# Reshaping a nanobody against a LytTR family regulator

Our starting design was a 123-residue nanobody, modelled against a LytTR family transcriptional regulator from Bacillota, possibly a single domain of that protein.

The target: MIKVKNKLNETVMISADNILFIEKQKKISLVYTSNRIGKTYKTLYELEAKLGDNFLRVHNSFIVNLDKIRRIREVSRRSYEINFDGYDKAALMSRYKFEEHKHRFPLL

The starting nanobody: QVQLQESGGGLVQAGGSLRLSCTASGRTFSDNAMGWFRQAPGKEREFVATVSWDGIRTDYADSVKGRFTISRDNAKNTVYLQMNSLKPEDTAVYYCAAGMFLRPREEELYDYWGQGTQVTVSS

Every structure and outcome here was computed, with no affinity measurement behind it. Numbering runs sequentially along each chain and follows no antibody scheme.

The nanobody sat mainly on its CDR3 loop. Its M100 and F101 lay against a hydrophobic patch around target I72 and F98, while its R103, E108 and D111 formed salt bridges with target D85, R70 and R71, respectively. CDR1 and CDR2 reached the target's K102 and L107.

In each round, a script made one change to the best design so far, which we will call the template.

## 1. D31N

We began in CDR1, where D31 rested on target F98 and formed a salt bridge with K102, but also lay near the negative E99. The asparagine variant was a better predicted binder and became the template.

N31 kept the F98 contact and lost both charge interactions. Relief from the repulsion may have been worth more than the salt bridge.

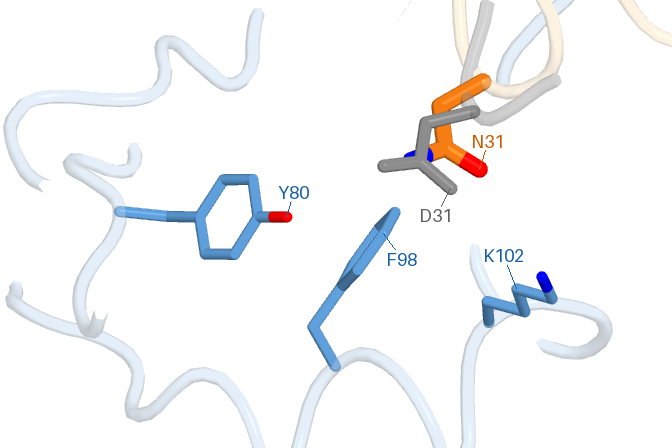
D31N beside target Y80, F98 and K102, with the old side chain in gray, the new one in orange and target residues in blue. In every panel, a dashed line is a polar contact in that particular model; the text follows the consensus of the predictions, so the two can differ.

## 2. L102R

In CDR3, L102 only grazed target R70, P106, L107 and L108. With arginine, the nanobody was predicted to bind more tightly, and this change was carried forward too.

R102 hydrogen-bonded to the backbone of target D67, I69 and P106, lay against D67 and P106, and paired its own backbone with that of R70. The binder's M100 lost a contact with target R73. Arginine can donate several hydrogen bonds at once, and it probably found backbone carbonyls that leucine could not use.

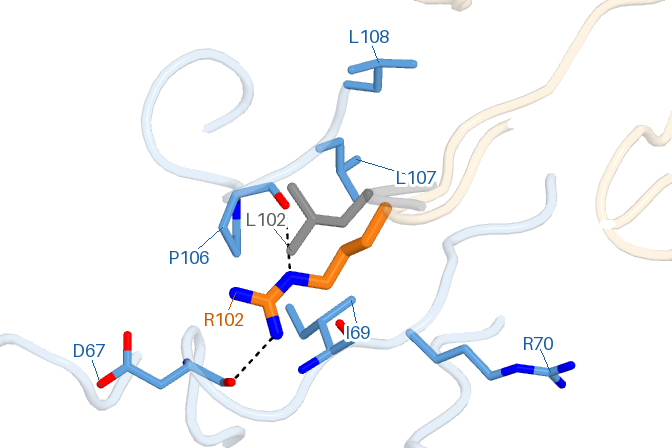
L102R among target D67, I69, R70, P106, L107 and L108.

## 3. Y112I

At the end of CDR3, Y112 brushed target E74. Isoleucine left predicted binding about the same, so the template stayed.

I112 made no lasting contact with the target, which suggests that the tyrosine had contributed little.

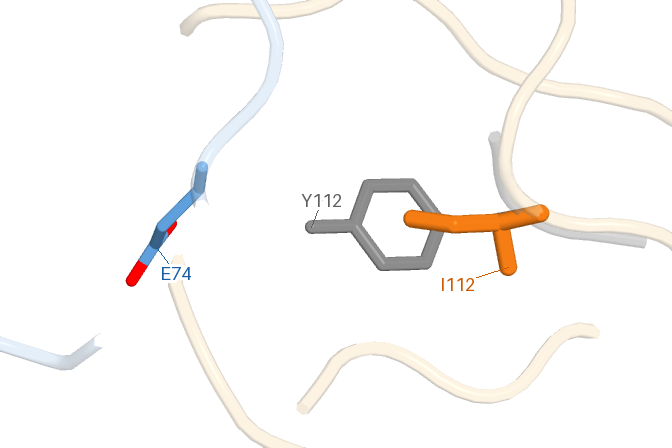
Y112I near target E74.

## 4. T28Y

Back in CDR1, T28 also had only a glancing contact with target E74. The tyrosine variant was expected to bind about as well as the template and was not kept.

Y28 lay against target E74 and R95 and hydrogen-bonded to R95, but the binder's R27 now sat near the positive target R77. These effects may have cancelled; added contacts need not mean a better design.

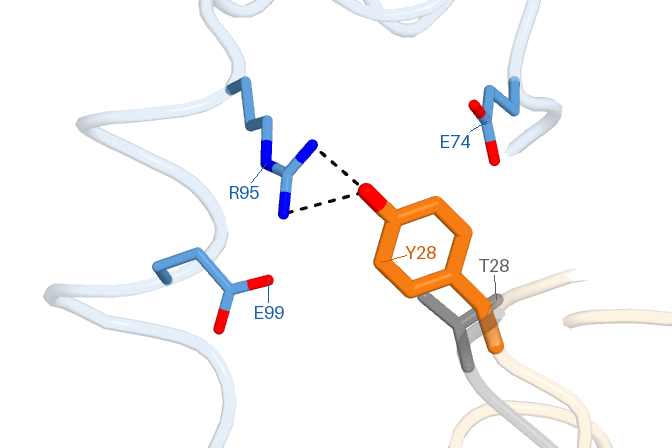
T28Y with target E74, R95 and E99.

## 5. R57E

In the template, R57 of CDR2 leaned on target L108. Reversing its charge gave a much poorer predicted binder.

The model could no longer place the nanobody reliably, leaving no new contacts to read. L108 ends the target chain as modelled, so glutamate may have been repelled by the terminal carboxylate.

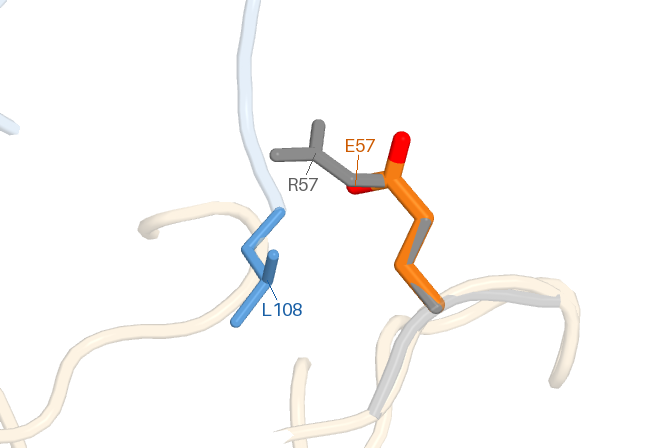
R57E near target L108, with the variant laid onto the template's pose.

## 6. F101Q

By now, F101 of CDR3 had different neighbours than at the start: it lay against target R71 and L108, with a backbone-to-backbone hydrogen bond to L108. The glutamine variant was predicted to bind far more weakly.

No dependable pose emerged. A polar amide was plausibly a poor substitute for a hydrophobic side chain in the middle of the interface.

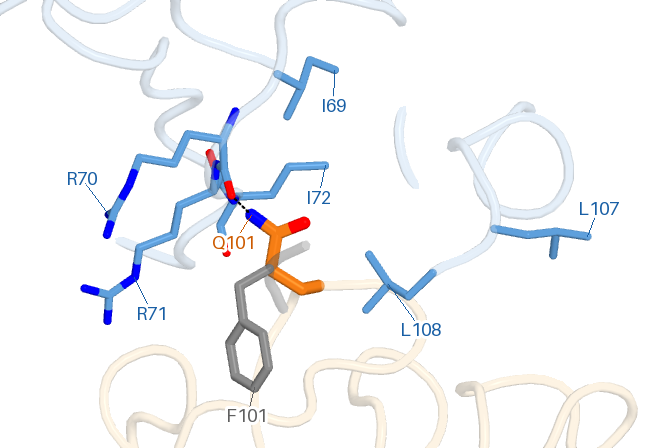
F101Q among target I69, R70, R71, I72, L107 and L108.

## 7. S52D

The small S52 of CDR2 sat against target L108. With aspartate there, the design was expected to be a much weaker binder.

Its placement became uncertain. Aspartate is both larger and charged, and either property could be unwelcome so close to a leucine.

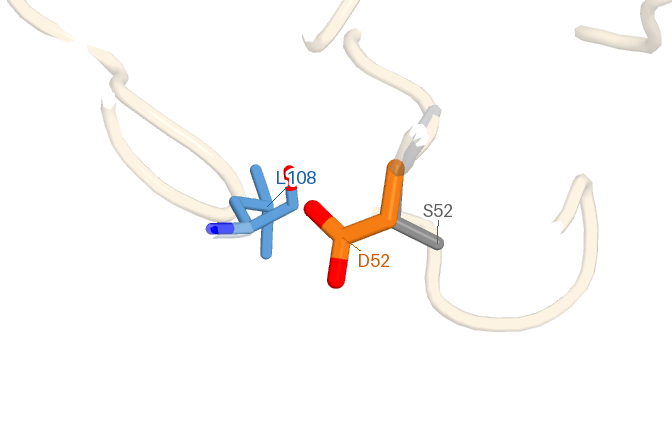
S52D near target L108, with the variant laid onto the template's pose.

## 8. F101W

Next, tryptophan replaced the phenylalanine that touched target R71 and L108. This was a far poorer predicted binder.

The model settled on no clear arrangement. An aromatic side chain was evidently not enough, and the larger ring system may not have fitted.

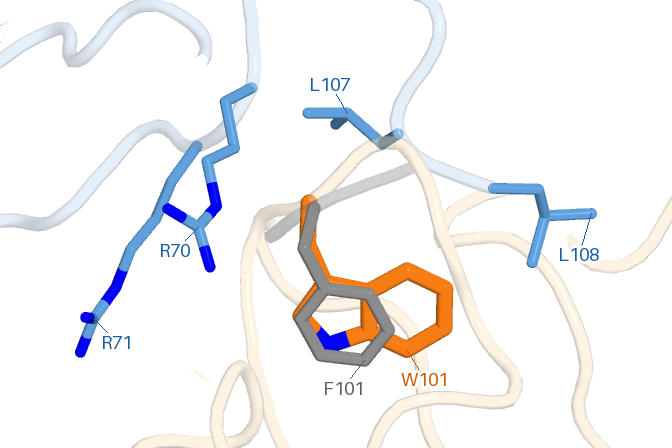
F101W with target R70, R71, L107 and L108.

## 9. D111E

D111 in CDR3 formed a salt bridge with target R71 and touched R73. Lengthening it to glutamate made little difference to predicted binding, and the template stood.

E111 kept the R73 contact but lost the bridge. Elsewhere, binder N31 gained a hydrogen bond to target K102, binder W53 left target H103, and binder R27 approached the like-charged target R77. Perhaps these shifts balanced, or the bridge mattered little.

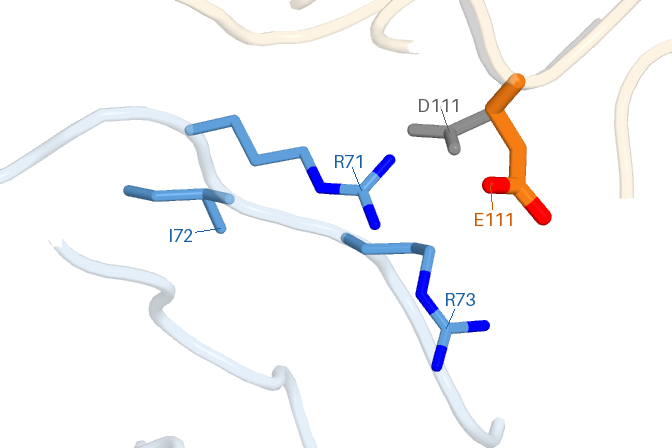
D111E beside target R71, I72 and R73.

## 10. R102E

The binder's R102 held the backbone of target D67, I69, R70 and P106. With glutamate in its place, the nanobody was predicted to bind much more weakly.

There was no trustworthy pose. A carboxylate cannot donate hydrogen bonds to carbonyls and would face the acidic D67, which supports our reading of round 2.

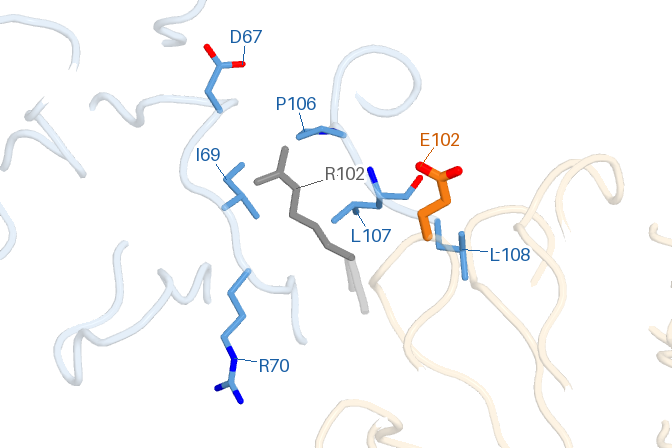
R102E among target D67, I69, R70, P106, L107 and L108, with the variant laid onto the template's pose.

## 11. M100W

M100 in CDR3 nestled against target I72, Y80 and F98, its backbone hydrogen-bonded to that of I72. The tryptophan variant was expected to be a far weaker binder.

W100 kept the backbone bond and touched target I72, F98, K102, F105 and L107, but lost Y80. Binder L109 also came away from target R71. The contacts alone do not explain so large a drop, though a rigid ring may fit this patch less well than flexible methionine.

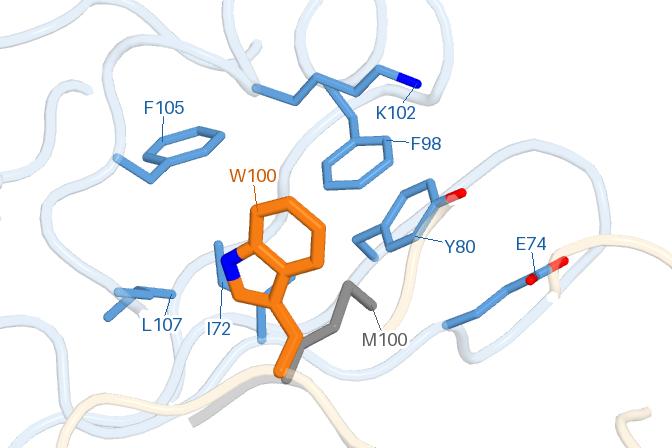
M100W with target I72, E74, Y80, F98, K102, F105 and L107.

## 12. M100N

The same methionine, lying on target I72, Y80 and F98, was then changed to asparagine. The result was a much poorer predicted binder.

This time the pose was unresolved. A short polar side chain probably could not cover the hydrophobic patch, so together with tryptophan it suggested that both shape and chemistry matter here.

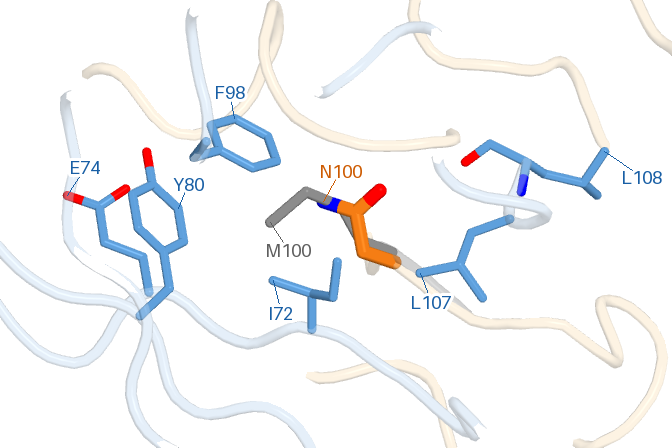
M100N with target I72, E74, Y80, F98, L107 and L108.

## 13. S52P

We returned to S52, against target L108, with proline. The variant was predicted to bind far more weakly.

It could not be docked with any certainty. Proline adds no charge, but it removes the hydroxyl and constrains the backbone, which may have distorted CDR2.

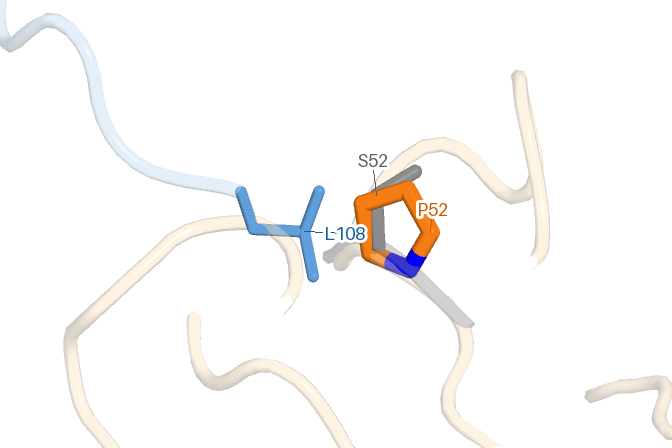
S52P near target L108, with the variant laid onto the template's pose.

## 14. F101D

Aspartate now took the place of F101, the neighbour of target R71 and L108. This design was expected to be a much weaker binder.

Again the model offered no reliable complex. Even with R71 nearby, the position seemed to need a hydrophobic group more than a complementary charge.

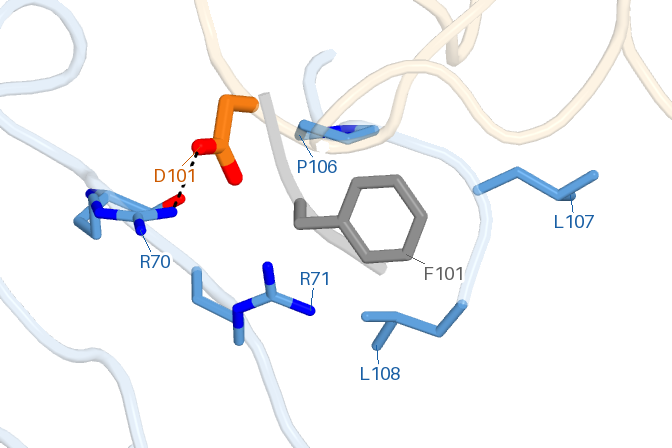
F101D with target R70, R71, P106, L107 and L108.

## 15. F101L

Leucine was then tried for F101, whose contacts were still target R71 and L108. The variant was a better predicted binder and became the new template.

L101 kept the backbone bond to L108 without the ring's side-chain contacts, and binder R27 no longer sat near the positive target R95. The contacts do not clearly explain the gain. Alongside glutamine, tryptophan and aspartate, however, it suggested a preference for a moderately sized hydrophobic residue.

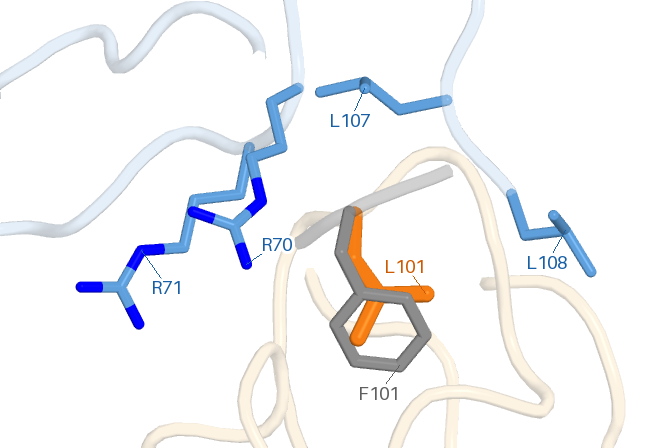
F101L with target R70, R71, L107 and L108.

## 16. S52L

On this template, leucine replaced S52, which still touched target L108. The nanobody was predicted to bind much more weakly, and serine stayed.

L52 made no persistent target contact. Binder W53 gained target P106, but binder A33 lost its contact with target L108, and R57 and L101 lost their hydrogen bonds to the backbone of target L107 and L108, respectively. The extra bulk probably displaced the target's tail, and all three substitutions pointed to a tight spot suited to serine.

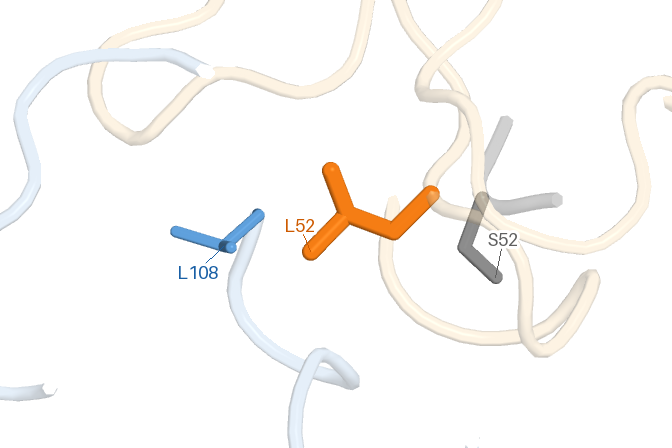
S52L near target L108.

## What the target wants

The best design overall carried D31N/F101L/L102R. It was a far better predicted binder than the start, with a confidently modelled interface.

Its sequence: QVQLQESGGGLVQAGGSLRLSCTASGRTFSNNAMGWFRQAPGKEREFVATVSWDGIRTDYADSVKGRFTISRDNAKNTVYLQMNSLKPEDTAVYYCAAGMLRRPREEELYDYWGQGTQVTVSS

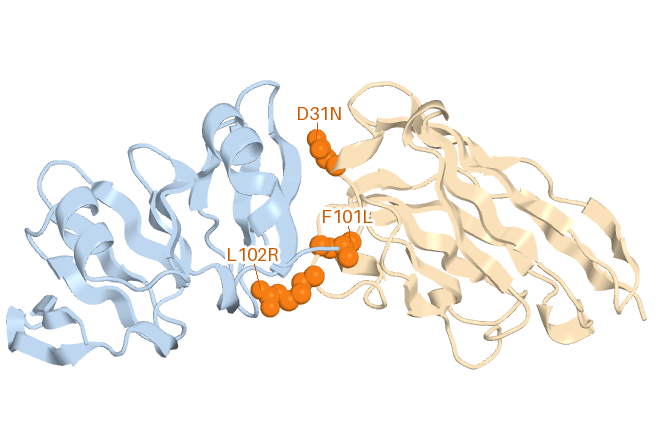
The whole final complex, with the target in pale blue, the binder in pale orange and the side chains that differ from the start as orange spheres.

The predictions favor an interface built on binder positions 100 to 102, whose backbones bonded to target I72, L108 and R70 in turn. They favor flexible methionine at 100 for the patch of target I72, Y80 and F98, and a modest hydrophobic residue such as leucine at 101. At 102 they favor arginine, which in the final model reached the backbone of target L66, D67 and I69.

Around the target's terminal L108, they favor a small serine at binder position 52 and arginine over glutamate at 57. Beside target F98, neutral asparagine at 31 was preferred to aspartate. Binder positions 28, 111 and 112 were indifferent to the changes tried, while the salt bridges from binder R103 and E108 went untested.

The predictions argue against acidic residues at 52, 57, 101 and 102, polar amides or tryptophan at 100 and 101, and proline or added bulk at 52.